Nanobody designs against the HPt domain-containing protein of Marispirochaeta aestuarii

Target sequence: METPFNQSMLQEIYEGDTDLFMELMEMVQNRVFDDMEEIRTLIRRNEHRQLRHKVHQTKSMLVSIAAGPSVSAAENLEAAVREGRDAEYSSLFSSLVFEIRALIAYYKEGNWRSHF

Starting nanobody, numbered sequentially along the chain: QVQLVESGGGLVQAGGSLRLSCTASGRAEGFPLVAWFRQAPGKERDRVSAISWPLGLTWYHDSVKGRFTISRDNAKNTVYLQMNSLKPEDTAVYYCAAFEYPGGHLTRADAYWGQGTQVTVSS

Predicted complex (target, then binder):
């Protein structure tokens, strides 16, 4: 079963430095759901350029914390936006929200520490 | 194809300053996370500072907090480390590293490392 974080990437990036990881996670937790609401609004209004930009920023934030499944979901949405595949936006966005919720729940449980 | 090049190292007296640069080439986009590391002879490599995008989080090891400042110039694809109030214990080879997921594959992370730049702080 795949965890919400890529464990080998966490080890390589942070080399056991939980303080840096926790600071980044705090910033993500304080911002990510506001970003999801912004993306939802941009999809509803079909604001292609701003949607592309916001999804790209969200993906980059998720990469910095090695959030593998969330990065994949963000990449799928980003590709659909880049290619104008409007019919897929809602389902791909829902997948992204699901993975982000799983990520936050897992982080709060504390089990991620066993992989540092 | 991606290359990181550090510059700005040298010899400086204690209390002096240096500014290191890390410039990425072979890639149009910046990296979500860039960090400076240092390694003194016979010691393990330590993370000195890091900067993220788009949040702009800056992080500093306690030993350099208040003396070093990390910043980024996106137009030049360059990350800087301003080092003030240098001490002999800051003597090391300094490396920058940048991290990404290659091609969306989540089972492997790419880390790109520069060749390093020597910083020597004399008393």
């Amino acid at each position: 079963m795949e965890t919400p974080f890529n464990q080998s990437m966490l080890q390589e990036i942070y080399e056991g430095d939980t303080d840096l990881f926790m600071e980044l996670m705090e910033m993500v937790q304080n911002r990510v759901f506001d970003d999801m609401e912004e993306i939802r609004t941009l999809i509803r209004r079909n604001e292609h350029r701003q949607l592309r930009h916001k999804v790209h920023q969200t993906k980059s934030m998720l990469v910095s914390i090695a959030a593998g499944p969330s990065v994949s979901a963000a990449e799928n949405l980003e590709a659909a936006v880049r290619e104008g595949r409007d019919a897929e936006y809602s389902s791909l966005f829902s997948s992204l929200v699901f993975e982000i919720r799983a990520l936050i729940a897992y982080y709060k449980e504390g089990n991620w520490r066993s992989h540092f | 194809q991606v290359q990181l090049v550090e510059s700005g190292g040298g010899l400086v007296q204690a209390g002096g300053s240096l500014r290191l640069s890390c410039t990425a080439s072979g890639r149009a986009e910046g990296f979500p996370l860039v960090a400076w590391f240092r390694q003194a002879p016979g010691k393990e490599r330590d993370r000195v500072s890091a900067i993220s995008w788009p949040l702009g989080l800056t992080w500093y090891h306690d030993s350099v907090k208040g003396r070093f400042t990390i910043s980024r110039d996106n137009a030049k694809n360059t990350v800087y480390l301003q080092m003030n109030s240098l001490k002999p214990e800051d003597t090391a080879v300094y490396y920058c590293a940048a991290f990404e997921y290659p091609g969306g594959h989540l089972t492997r992370a790419d880390a790109y490392w520069g060749q390093g730049t020597q910083v020597t702080v004399s008393s």

All structures and binding effects here are computed rather than measured, and they may be mistaken.

1. The first design, L55→M/L57→S, comes out behind the starting nanobody in the prediction. Both leucines sit in CDR2, where L55 lies against target M27, R31 and M61, and L57 against target E23, L24 and M27. The variant cannot be placed reliably. Serine probably covers too little of this largely nonpolar surface, though its effect cannot be separated from the methionine's.

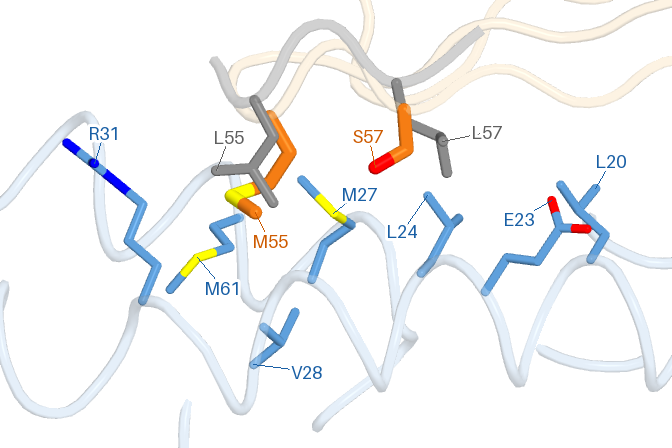
L55→M/L57→S near target L24, M27, R31 and M61, with old side chains in gray, new ones in orange and target residues in blue. These views use one predicted model apiece and draw its polar contacts as dashes; the discussion ignores those that don't recur across predictions.

2. L57→P/F99→T is predicted to bind more weakly than the start. The design replaces both the leucine over target L24 and M27 and a CDR3 phenylalanine resting on target E12 and I13, and no dependable binding geometry emerges. Proline restricts the backbone and threonine offers much less hydrophobic surface than a ring, so either could be responsible.

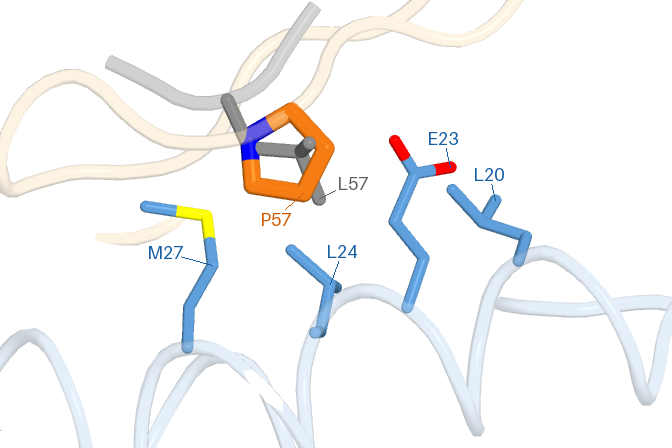
L57→P beside target L20, E23, L24 and M27.

3. With F99→T/A109→E, the prediction again falls behind the start, which remains the incumbent. The new arrangement is uncertain. Besides removing the ring from target I13, the design puts a carboxylate where CDR3's A109 touched target M9. That may be uncomfortable in a stretch of the target that also carries E12 and E15.

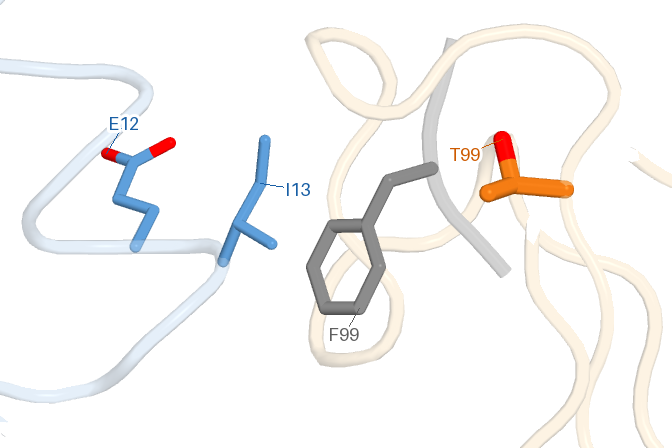
F99→T beside target E12 and I13.

4. P32→F, in CDR1, comes out ahead in the prediction and becomes the incumbent. The proline touched target S60 and V63; the phenylalanine keeps V63 and reaches I13 and S64. Contacts from binder F37 to target E15, binder R47 to target Y14 and binder W53 to target S60 drop away. A ring bridging the nonpolar I13 and V63 is apparently worth more than these.

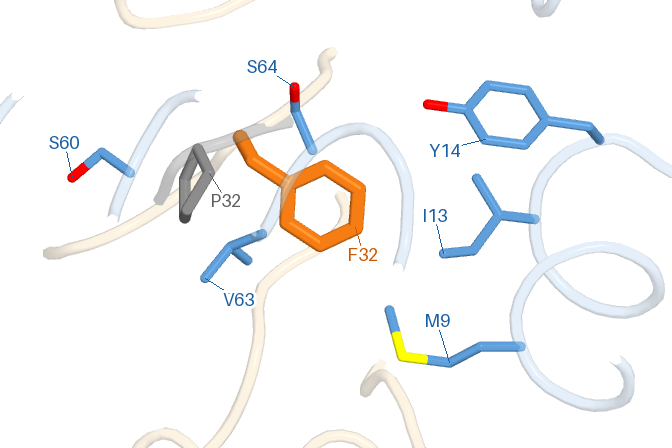
P32→F among target I13, S60, V63 and S64.

5. F32→L/R108→A is predicted to bind much more weakly than the incumbent. The model no longer settles on a placement. R108, in CDR3, only grazed target M9, whereas F32 lay against target I13, V63 and S64. The smaller leucine is therefore the likelier culprit, but the arginine could matter in ways its contacts do not show.

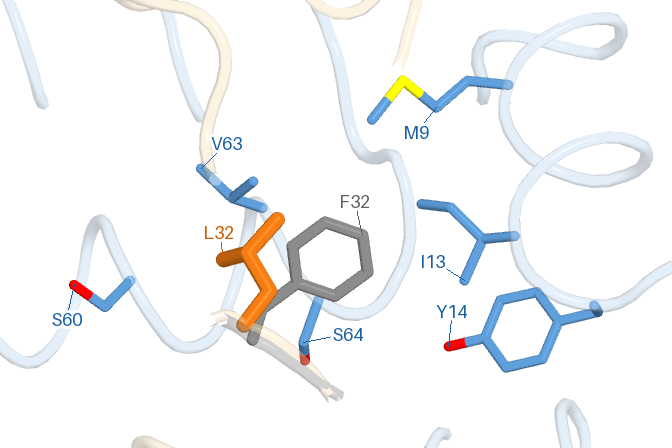
F32→L among target I13, V63 and S64.

6. L57→F on its own comes out behind in the prediction. The ring retains the leucine's contacts with target E23, L24 and M27 and adds L20, while neighboring binder L55 loses touch with target V28. The larger side chain may disturb the way CDR2 sits, but the contacts alone do not explain the setback.

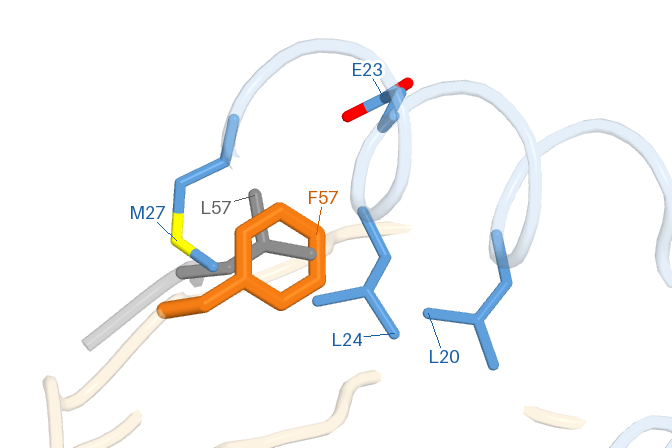
L57→F against target L20, E23, L24 and M27.

7. P54→N/L57→F is predicted to bind more tightly, and both substitutions are carried forward. F57 lies on target L20, E23 and L24, and binder L55 again leaves target V28. P54 had touched target S60 and M61, whereas N54 makes no consistent contact. Yet the asparagine is all that distinguishes this design from the previous one, so it helps when F57 is present. Perhaps removing the proline frees CDR2 to accommodate the ring.

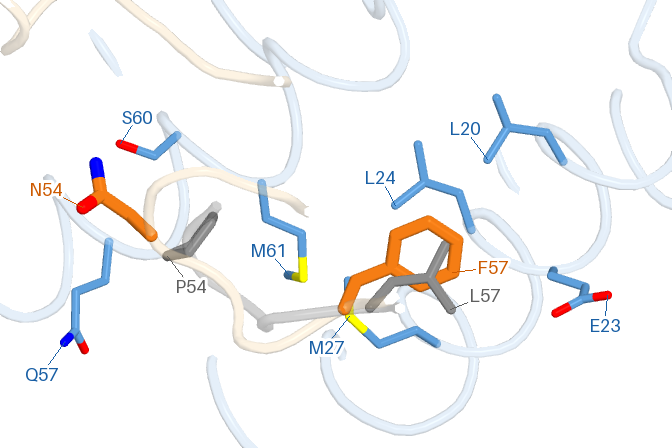
P54→N/L57→F with target L20, E23, L24, S60 and M61.

8. L55→N/Y101→F falls far behind the new incumbent in the prediction. L55 covered target M27 and M61 and made a backbone hydrogen bond with R31; the asparagine retains only M61. In CDR3, the ring at 101 keeps target V63 but trades M9 and I13 for V71, and binder A50 comes away from target L20. A polar amide seems a poor match for the methionines, although losing the tyrosine hydroxyl may also contribute.

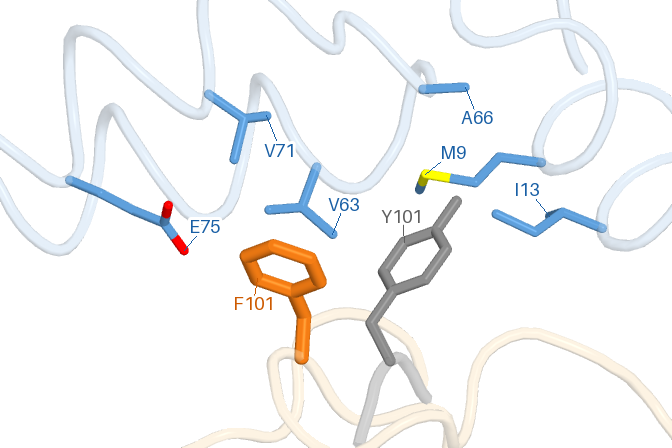
Y101→F among target M9, I13, V63 and V71.

9. For L55→I/F57→L, much weaker binding is predicted. With no trustworthy placement, only the old contacts can guide us: L55 on target M27 and M61, and F57 on target L20, E23 and L24. Both replacements are hydrophobic, which suggests that shape matters too. Isoleucine branches close to the backbone, and leucine lacks the ring's broad face.

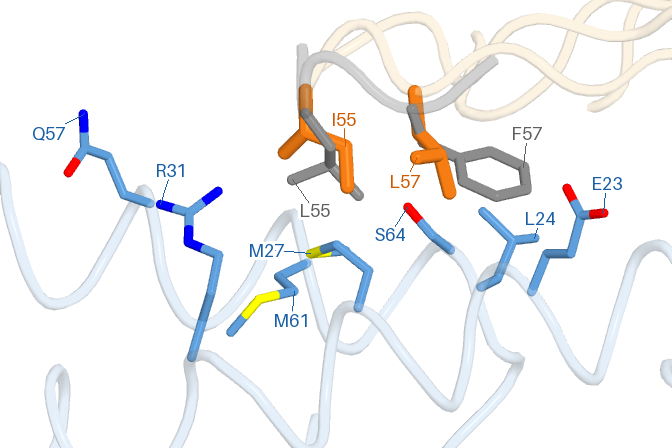
L55→I/F57→L near target E23, L24, M27 and M61.

10. G56→D/A109→H comes out ahead in the prediction and takes over as incumbent. Where A109 touched target I13, the histidine lies against M9 and E12 and hydrogen-bonds to E12. Binder Y101 gains target E75, while binder L55 loses target M27. Position 56, in CDR2, has no lasting contact as either glycine or aspartate. The histidine offers the more visible explanation, but the aspartate could act through loop conformation.

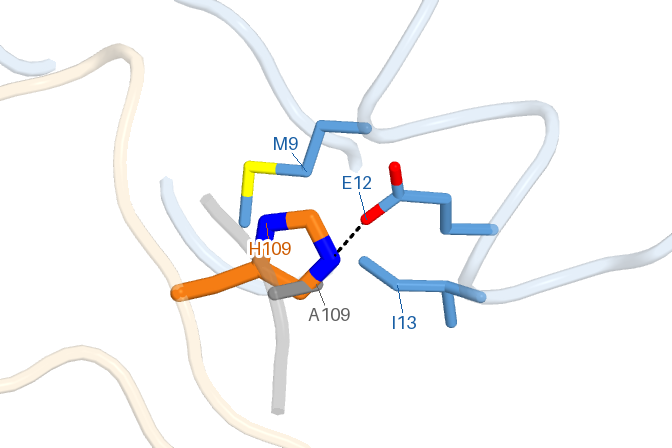
A109→H beside target M9, E12 and I13.

11. F32→L/F99→L is predicted to bind more weakly. L99 still touches target I13, but L32 keeps only V63 from the phenylalanine's span across target M9, I13, V63 and S64. Binder Y101 loses target V71 and E75, and binder A50 loses target L20. A salt bridge from binder K65 to target E23 and renewed contact between binder L55 and target M27 evidently do not compensate. Leucine looks too small for the space at 32.

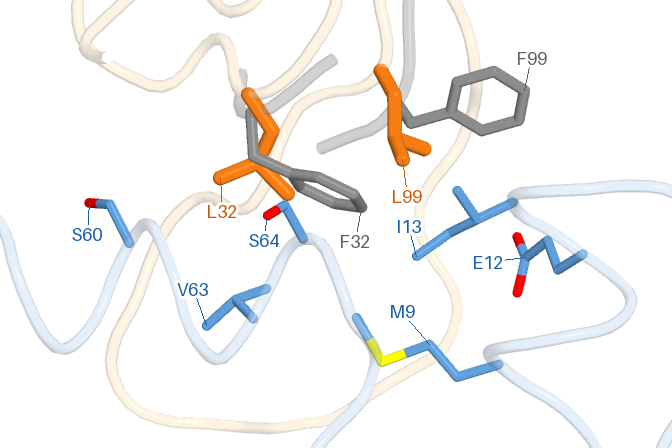
F32→L/F99→L around target M9, I13, V63 and S64.

12. The prediction puts F32→W/F57→L far behind the incumbent. The variant has no well-defined position on the target. Tryptophan may be too bulky for the site between target I13 and V63, but the design also removes the ring from target L20, E23, L24 and M27. F57→L appeared in design 9 too, so the tryptophan cannot be blamed with any certainty.

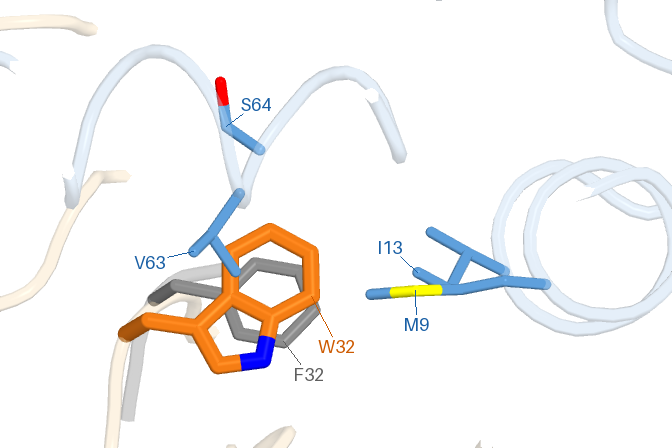
F32→W among target M9, I13, V63 and S64.

13. A50→S/F99→L is also predicted to bind far more weakly, leaving design 10 as the incumbent. A50, in CDR2, touched target L20, and F99 touched target I13; how their replacements sit cannot be established. A hydroxyl beside a leucine and a smaller side chain over an isoleucine could each erode hydrophobic packing.

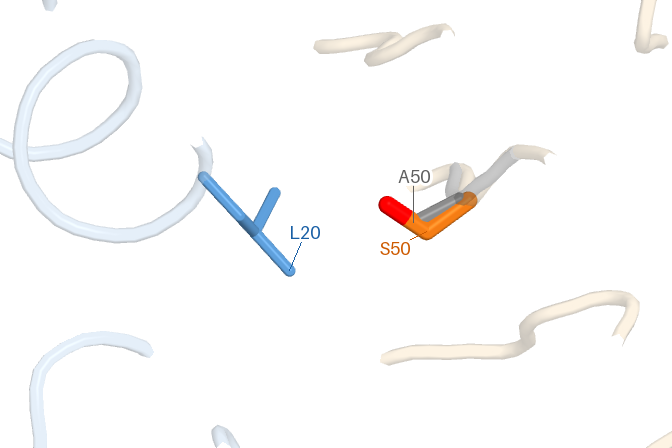
A50→S near target L20, with the variant overlaid on the earlier design's pose.

14. L33→R/L55→I comes out well behind in the prediction. In CDR1, L33 only brushed target I13, whereas the arginine lies against target Y14 and hydrogen-bonds to it and to the S64 backbone. I55 adds target M27 to M61, and binder K65 pairs with target E23. However, binder A50 loses target L20, F99 loses target I13, and G104 loses its backbone hydrogen bond with target E75. The new interactions seem to come at the expense of the wider fit.

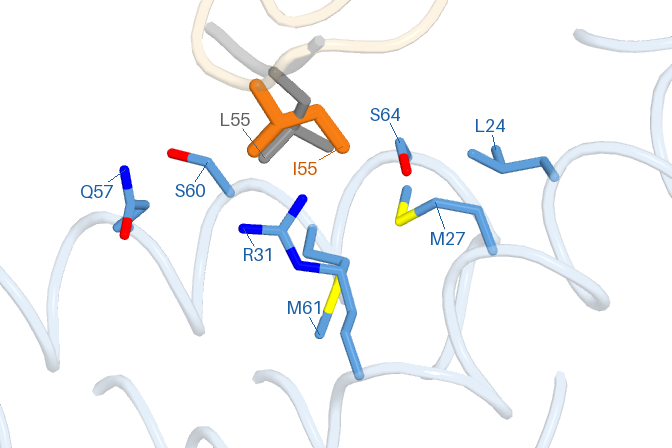
L55→I near target M27 and M61.

15. L55→F is predicted to bind more tightly and gives the next incumbent. The leucine was touching only target M61, but the ring spreads over L24, M27, Q57, S60, M61 and S64. Binder N54 now meets target S60 and makes a backbone hydrogen bond with Q57, although binder A50 loses target L20. The gain belongs to this one substitution, probably because a flat ring fills a methionine-lined site that the other side chains tried here cannot.

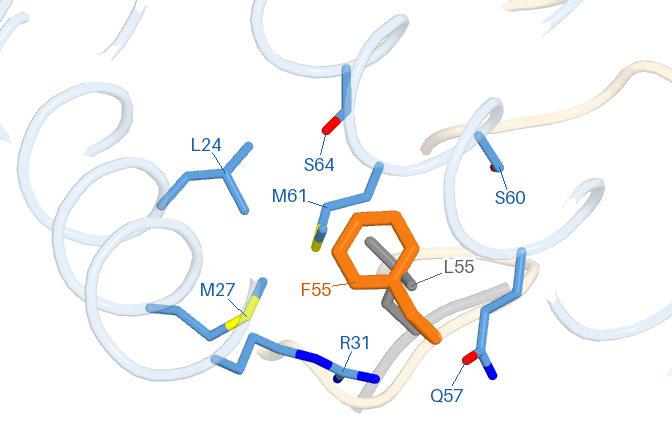
L55→F among target L24, M27, Q57, S60, M61 and S64.

16. T107→L/H109→V comes out ahead in the prediction, and both CDR3 substitutions stay. T107 scarcely reached target N6, whereas the leucine nestles against M9, G68 and V71. V109 gives up the hydrogen bond to target E12 but touches M9, E12 and I13. Binder H105 gains target S72 and E75, while binder F32 and L106 leave target M9 and binder N54 loses its packing against target S60. Better nonpolar cover around M9 is a plausible cause, though neither substitution is tested alone.

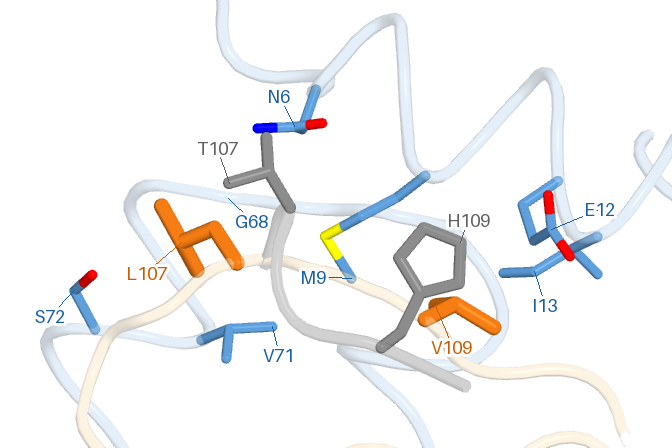
T107→L/H109→V around target M9, E12, I13, G68 and V71.

Design 16 is the best overall and is predicted to bind far more tightly than the start, with a confidently modelled interface. It carries P32→F/P54→N/L55→F/G56→D/L57→F/T107→L/A109→V.

Final nanobody: QVQLVESGGGLVQAGGSLRLSCTASGRAEGFFLVAWFRQAPGKERDRVSAISWNFDFTWYHDSVKGRFTISRDNAKNTVYLQMNSLKPEDTAVYYCAAFEYPGGHLLRVDAYWGQGTQVTVSS

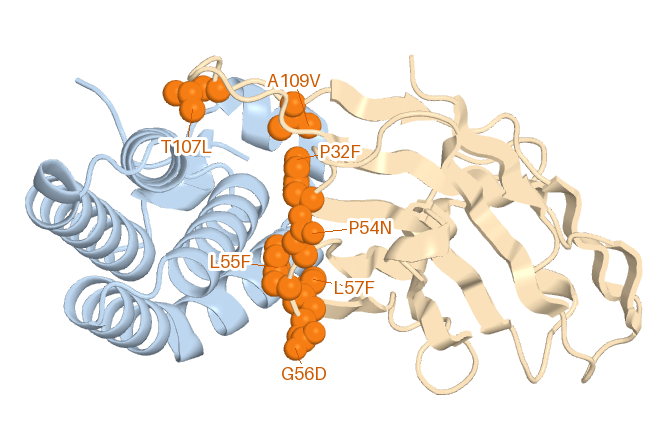
The final complex, with the target in pale blue, the nanobody in pale orange and side chains that differ from the start as orange spheres.

The predictions favor a binder that covers this target's exposed nonpolar helical surfaces with well-fitting hydrophobic side chains. The clearest preferences are phenylalanine at binder 32, between target I13 and V63, and at 55, against target L24, M27 and M61. Phenylalanine at 57 covers target L20, L24 and M27, but is favored only alongside N54, which ends up hydrogen-bonding to target Q57 and S60. In CDR3, F99 stays on target I13, Y101 spans target V63, V71 and E75, and the aliphatic L107 and V109 flank target M9.

Polar contacts complete the modelled interface, although these designs do not test most of them directly. Framework R45 and R47 pair with target E15 and D17, and R47 also hydrogen-bonds to the backbone of target I13 and Y14. Binder Y101, G104 and H105 hydrogen-bond to target E75.

The predictions disfavor designs with leucine or tryptophan at 32, methionine, asparagine or isoleucine at 55, serine or proline at 57, and threonine or leucine at 99. The same goes for arginine at 33, serine at 50 and glutamate at 109. All of these were tried in pairs, so each is a caution rather than an isolated effect. In general, avoid shrinking the rings or putting polar groups against the nonpolar patches, and judge any new hydrogen bond by the packing it displaces.